The target is a DUF3850 domain-containing protein, or one domain of it, with this sequence: MQHDLKCHPNYFEALNDGSKTFECRYNDRDFKVGDELLLREYDSKQGYTARCIVMTVTYVLSEFIGLKDGYVILGVKHEPIDYF

The starting binder is an antibody Fv, with VH and VL each numbered sequentially: VH: QVQLVQSGAEVKKPGSSVKVSCKASGYIFTNSGISWVRQAPGQGLEWIGGIMDYNGKSNYNAKFQGRVTITVDKSTTTAYMELSSLRSEDTAVYFCARLEFRRKTIREVVWGQGTTVTVSS VL: DIQMTQSPSSLSASVGDRVTITCKASQSISNYLAWYQQKPGKAPKFLIYAASNRASGVPDRFSGSGSGTDFTLTISSLQPEDFATYFCQQQYTGSQTFGQGTKLEIK

This is the structural model for those sequences.
Amino acid sequence: MQHDLKCHPNYFEALNDGSKTFECRYNDRDFKVGDELLLREYDSKQGYTARCIVMTVTYVLSEFIGLKDGYVILGVKHEPIDYF
Amino acid sequence: QVQLVQSGAEVKKPGSSVKVSCKASGYIFTNSGISWVRQAPGQGLEWIGGIMDYNGKSNYNAKFQGRVTITVDKSTTTAYMELSSLRSEDTAVYFCARLEFRRKTIREVVWGQGTTVTVSS
Amino acid sequence: DIQMTQSPSSLSASVGDRVTITCKASQSISNYLAWYQQKPGKAPKFLIYAASNRASGVPDRFSGSGSGTDFTLTISSLQPEDFATYFCQQQYTGSQTFGQGTKLEIK
């Protein structure tokens, strides 16, 4: 299952460079391990910037003390490739 | 959907250089790269080289090593291929192609329209 | 360097025929093989990735198979728009070697 999501530029950069490996989201999509997140960079003033990244959900943390009801933390993986 | 538009046709003399541009529009996946491929008249496809977007690392076909430079200008979403010391056998259509990766697999390839480079004395 | 050899180099067929084109790699490339269609004066069009997966918008009459060194592209019922040159490409290494092409002509 692929989920289209908006992503603030600061978080987008951190996900892209690998310093951020998680997403905290309201679980309105019923996120599952193995799902893909299509993260579309979205700036509140400029709108969509056209940049996108696909992340794979590797872990779903739910029902944890400290999480607001209905929220999950998604472990996500982005594997940049050194192809050439 | 991404679209690639290449610069116009070029007529060059032997010994000169050509720089072909390849501008991307539409959605840009950050785990992607640009490959450059040429096709001489009536011939098959020949890989020239490529560059990855995220780290700017490039590699070239040994046949062209020392004569080709591939770069990307991220601010304009434009890739460039410059070929120097041109010879008549460099006459070809030059294509850029954007490669979109999912893990180690290329899941999508989008081609530019091609740029005809003619090298004649 | 990985060499890719296509067979046949050219082939004549009629609308409605089933056509098979083969591609052989000089060493194992696992499933890292793509197929492209090219019409005269046009850029190649992406058909098949990872040996057997159709690219977006590719009709289901196109199918690919194989792994390792031997690969096939099959067109189950030729349409008039399918007459073109077909290329395989190894994607196992970044040096992306193409086969020499197979020209599919109308009989």

All structures here are modelled, and every effect on binding is predicted from those models rather than measured.

What is the verdict on VH G50I together with VL Q96V? The pair is predicted to be detrimental, so the starting design remains the current lead. VH G50, in CDR-H2, only grazes target F84, while VL Q96, in CDR-L3, lies against target Y83 and hydrogen-bonds to it. Valine cannot make that side-chain bond, and isoleucine adds bulk where glycine has none. Either could be costly, but the variant cannot be placed reliably on the target, and this trial does not separate the edits.

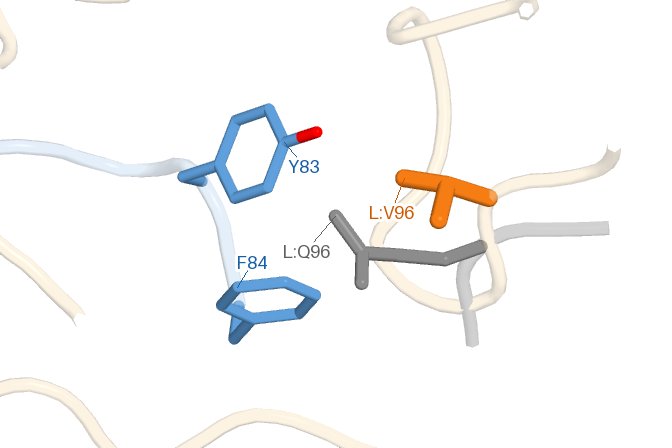
VL Q96V beside target Y83 and F84, with the old side chain in gray, the new one in orange and target residues in blue. In every panel, a dashed line is a polar contact in that particular model; the text counts only contacts that most of the models share.

Is VH I34L plus VH R102N affinity-enhancing, affinity-reducing or affinity-neutral? It is computed to be affinity-neutral, and neither edit is kept. VH I34, in CDR-H1, has only a glancing contact with target F84. VH R102, in CDR-H3, forms a salt bridge with target E36, which uncharged asparagine cannot reproduce. With no trustworthy model of the new complex, it is unclear why giving up that charge has so little effect.

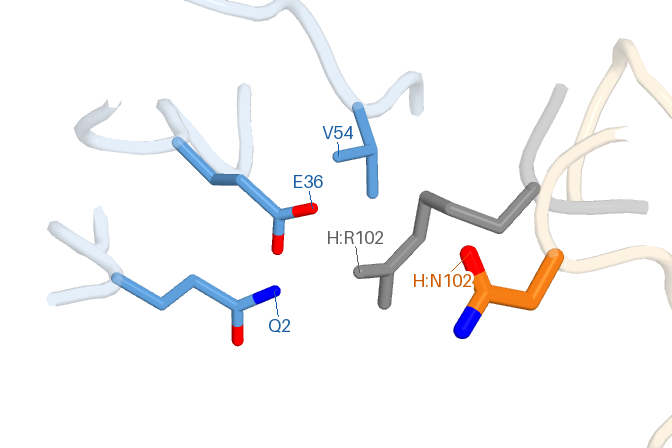
VH R102N with target Q2, E36 and V54.

Is the VH F101N variant a stronger or weaker binder than the current lead? Weaker, by prediction, so it is set aside. In the current lead, this CDR-H3 phenylalanine rests against target I81 and Y83. A small polar amide plausibly covers those hydrophobic side chains less well than an aromatic ring, at least in this sequence background. That remains an inference, because the variant's binding geometry is uncertain.

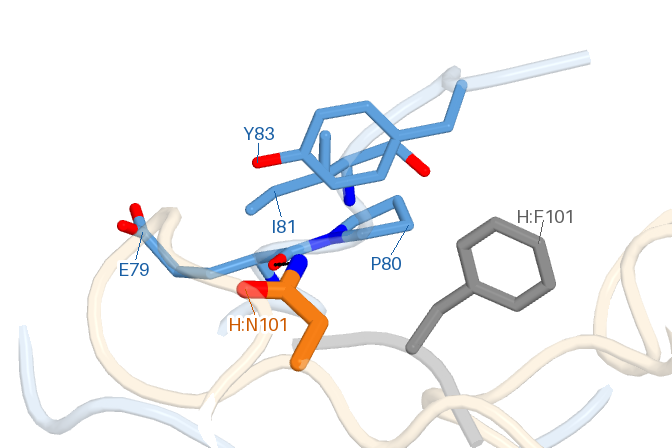
VH F101N with target E79, P80, I81 and Y83.

Does VH I34L alone strengthen binding to the target? No, predicted binding stays about the same, and the current lead stands. The variant yields no dependable pose, but the outcome is reasonable for a swap between hydrophobic side chains of equal size at a position that scarcely reaches target F84.

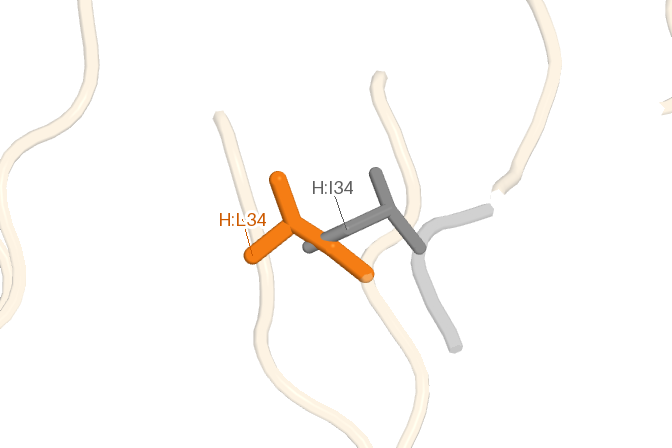
VH I34L, with no target residue close enough to be drawn.

How does binding fare with VH L99I and VL Q96Y? Modelled binding is impaired, and both edits are dropped. VH L99, in CDR-H3, sits against target F84, and VL Q96 engages the neighbouring target Y83. Isoleucine moves a side-chain branch closer to the backbone, while tyrosine replaces a flexible amide with a large ring. Either might disturb the fit around these target aromatics, though there is no reliable structure to check and neither edit is tested alone.

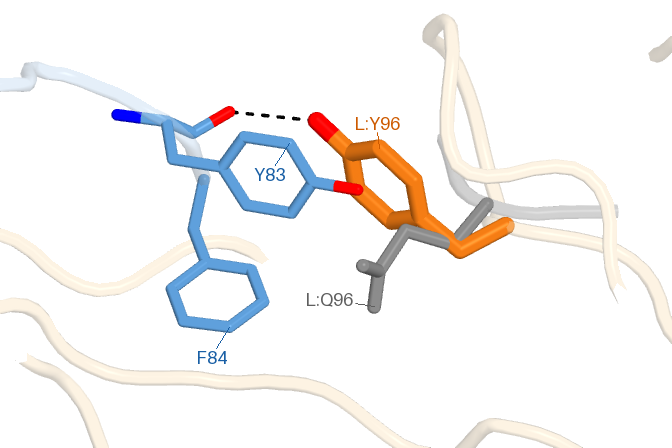
VL Q96Y with target Y83 and F84.

What is the verdict on VH K104R? The prediction is neutral, so lysine stays. This CDR-H3 residue leans on target I81, presumably through the hydrocarbon part of its side chain. Arginine is also long and positively charged, so it may serve equally well, although its contacts cannot be assigned with confidence.

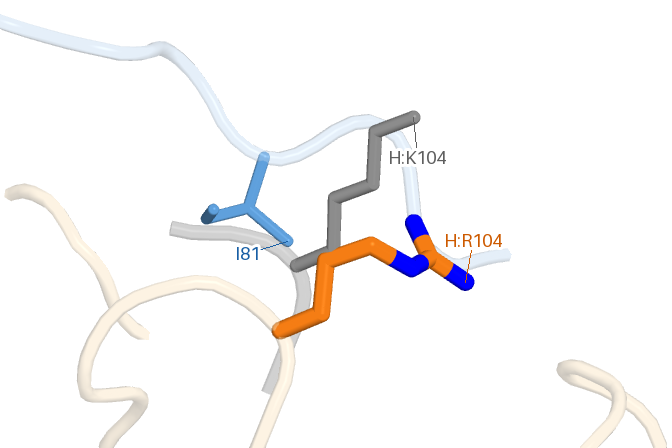
VH K104R beside target I81.

How should VH G26I with VH Y54R be categorised? As affinity-neutral in the predictions, leaving the current lead unchanged. In CDR-H1, VH G26 brushes target A50, and isoleucine there still only skims target A50 and C52. In CDR-H2, VH Y54 packs against target P80 and I81, whereas arginine packs against target H78 and hydrogen-bonds to it.

Nearby, the backbone hydrogen bonds with target A50 and C52 pass from VH I28 to VH Y27. The interface appears to trade one set of contacts for another of similar worth.

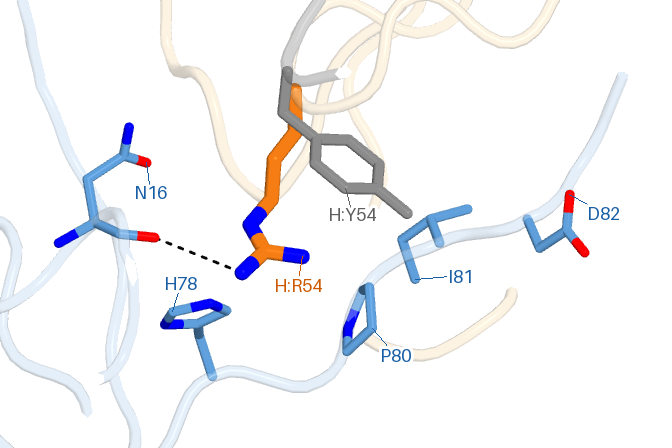
VH Y54R with target N16, H78, P80, I81 and D82.

Does VL Q91D make a stronger or weaker binder than the current lead? Neither: it is predicted to be about on par and is not adopted. The backbone of this CDR-L3 residue hydrogen-bonds to target Y83, and after the edit the residue packs against that tyrosine instead. The backbone of VL T93 also loses its bond to target Y83, while VH L99 gains contact with that ring, VH S35 meets target F84 and VH N55 bonds to target D82. These gains and losses seem to cancel.

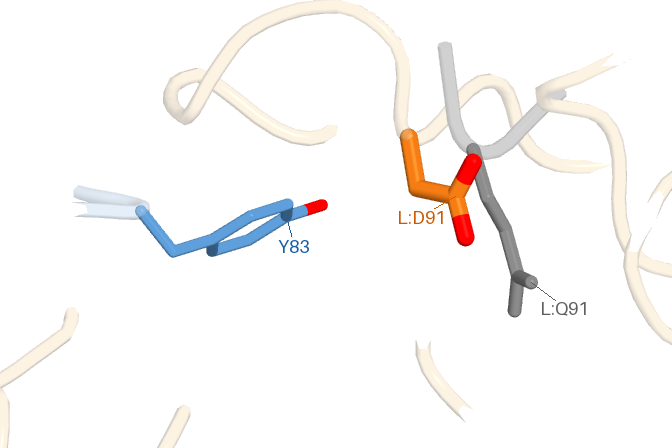
VL Q91D beside target Y83.

Does VH I28L strengthen binding? No, computed binding is about the same, and isoleucine is retained. Both versions of this CDR-H1 residue make backbone-to-backbone hydrogen bonds with target A50 and C52. Such bonds do not involve the side chain, which probably explains the tolerance. Elsewhere, VH K57 stops packing against target D82 and VH K104 against target I81, at no evident net cost.

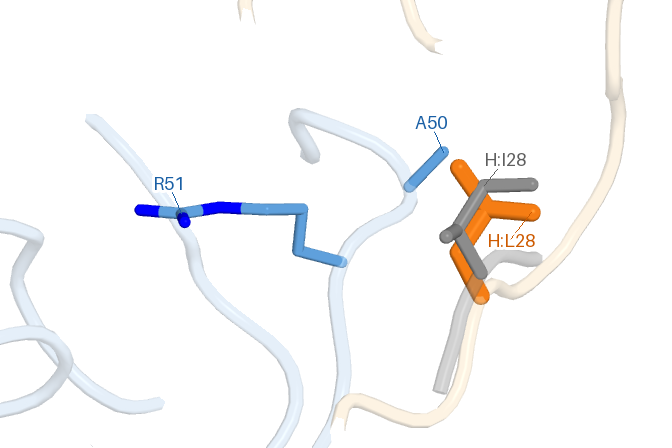
VH I28L with target A50 and R51.

What is the binding outcome of VH M52D? Predicted binding improves, and the variant becomes the current lead. Methionine at this CDR-H2 position touches target I81 and F84. Aspartate contacts the whole target stretch from I81 to F84 and hydrogen-bonds to the backbone of target Y83 and F84. VH Y54 meanwhile leaves target I81 and picks up target N16.

A carboxylate is a good acceptor for the backbone NH groups exposed in a loop. Here that benefit may outweigh the drawback of sitting close to target D82, which is also negative.

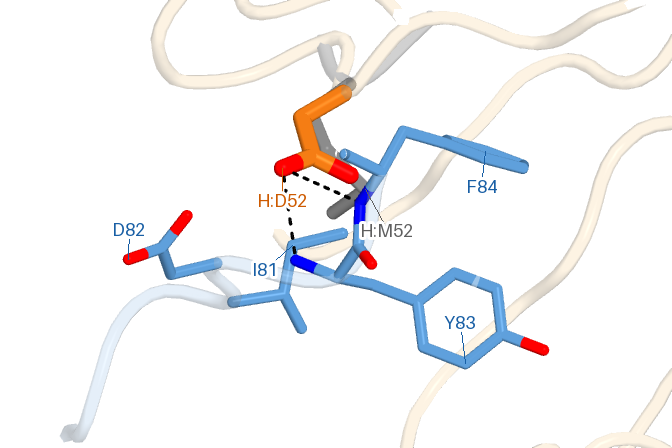
VH M52D with target I81, D82, Y83 and F84.

What is the verdict on VH I106R? It is predicted to be strongly detrimental, and it is discarded. VH I106, in CDR-H3, provides a hydrophobic surface for target Y83. A longer, charged side chain could crowd the ring or pay a penalty for being shielded from water. The variant has no well-defined placement, so the cause is unconfirmed.

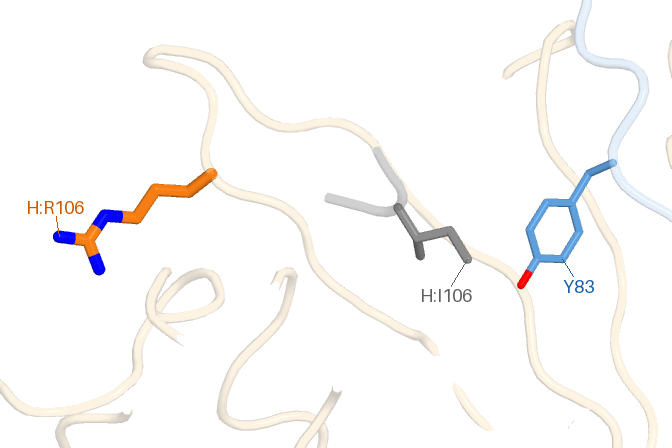
VH I106R beside target Y83, with the variant laid onto the earlier design's pose.

Which way does affinity go with VH F101N and VH T105R together? The pair is computed to be affinity-enhancing, and both CDR-H3 edits join VH M52D in the current lead. Where VH F101 packs against target I81 and Y83, asparagine keeps the tyrosine contact and forms a backbone-to-backbone hydrogen bond with target D82. VH T105 has no consistent target contact, while arginine just reaches target D82, whose opposite charge may attract it. CDR-H1 adjusts too, with VH N31 moving from target P80 and I81 towards target I53 and the backbone of V54.

VH F101N alone is unfavorable in the starting design, so context matters. The difference could come from VH T105R, from the aspartate now at VH 52, or from both.

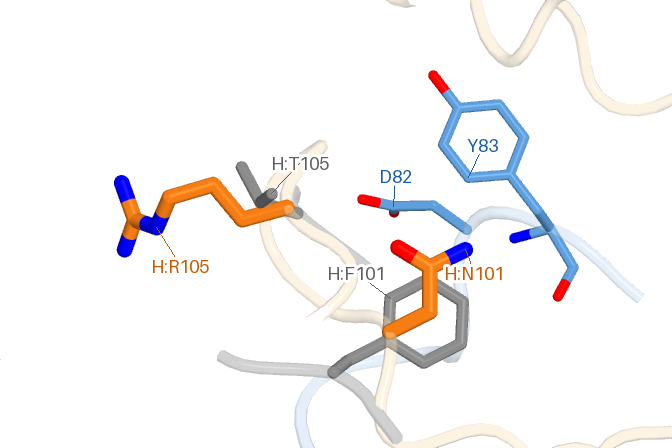
VH F101N and VH T105R with target D82 and Y83, with the old binder laid onto the new pose.

Is the VH F29Y variant a stronger or weaker binder than the current lead? It is expected to be stronger, and the edit is carried forward. Both rings at this CDR-H1 position lie against the target's strand residues L38, C52 and V54, so the contacts do not explain the gain. One possibility is that tyrosine's hydroxyl suits a partly exposed site.

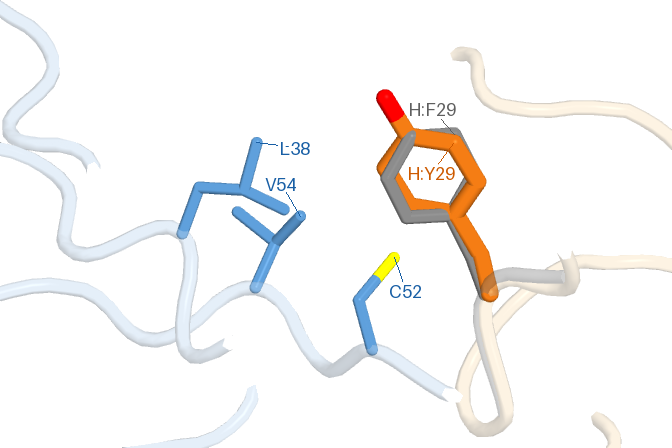
VH F29Y with target L38, C52 and V54.

Do VH Y29R and VL Y32D together strengthen binding? Yes, predicted binding is far stronger, and this variant takes over as the current lead. Arginine at VH 29 gives up target L38 but stays against target C52 and V54, suggesting that a long side chain can stand in for a ring. In CDR-L1, VL Y32 lightly touches target Y83, whereas aspartate has no persistent contact.

The surroundings also rearrange. VH D52 settles against target H78 and I81, and VH N101 exchanges its bonds to the backbone of target D82 and Y83 for bonding to that of target E79. This broader shift may underlie the gain, but neither edit can be credited individually.

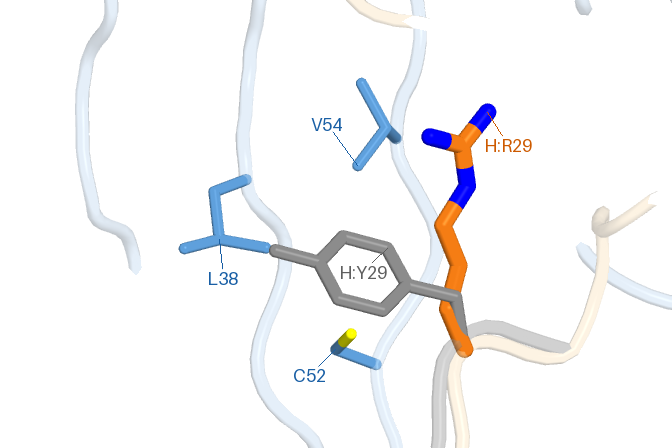
VH Y29R with target L38, C52 and V54.

How does binding respond to VH D52I? Modelled binding is severely impaired, so aspartate stays. In the current lead, VH D52 packs against target H78 and I81, hydrogen-bonding to the histidine and to the isoleucine's backbone. The replacement contacts target I81 and F84 but makes no such bonds. VH Y54 also loses target I53 and M55, and VH N101 loses its bond to the backbone of target E79. Since methionine and isoleucine both fare worse than aspartate, hydrogen bonding seems to matter more here than hydrophobic bulk.

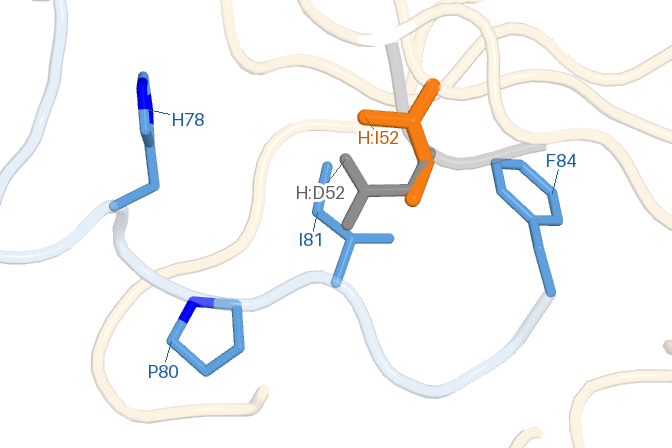
VH D52I with target H78, P80, I81 and F84.

The best design overall carries VH F29R, M52D, F101N and T105R, plus VL Y32D. Its interface is confidently modelled, and it is predicted to bind far better than the starting design. Its sequence is: VH: QVQLVQSGAEVKKPGSSVKVSCKASGYIRTNSGISWVRQAPGQGLEWIGGIDDYNGKSNYNAKFQGRVTITVDKSTTTAYMELSSLRSEDTAVYFCARLENRRKRIREVVWGQGTTVTVSS VL: DIQMTQSPSSLSASVGDRVTITCKASQSISNDLAWYQQKPGKAPKFLIYAASNRASGVPDRFSGSGSGTDFTLTISSLQPEDFATYFCQQQYTGSQTFGQGTKLEIK

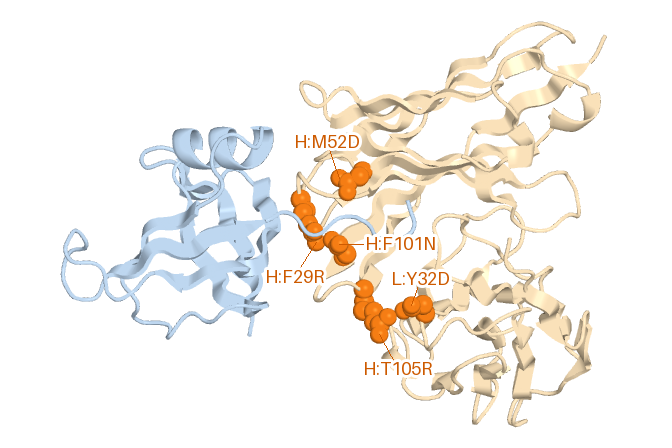
The whole final complex, with the target in pale blue, the binder in pale orange and side chains that differ from the start as orange spheres.

For this target, the predictions favor a binder that holds both the region around target C52 and the C-terminal loop from target H78 to F84. At the first site, VH I28 and T30 pair with the target backbone, and VH 28 accepts leucine as readily as isoleucine. VH 29 suits a side chain long enough to cover target C52 and V54, and a polar tip is welcome: tyrosine, or arginine in combination with VL Y32D.

At the loop, the clearest preference is for a short hydrogen-bond acceptor, aspartate, at VH 52. Asparagine at VH 101 also bonds to the loop's backbone, but is favored only in designs that include VH D52 and R105. Around target Y83 and F84, the predictions favor keeping hydrophobic VH L99 and I106, along with glutamine at VL 96.

The models argue most strongly against isoleucine at VH 52 and arginine at VH 106. They also disfavor VL Q96V paired with VH G50I, and VL Q96Y paired with VH L99I. The preferred binder offers polar partners to the loop's backbone and histidine, and nonpolar surfaces to its tyrosine and phenylalanine rings.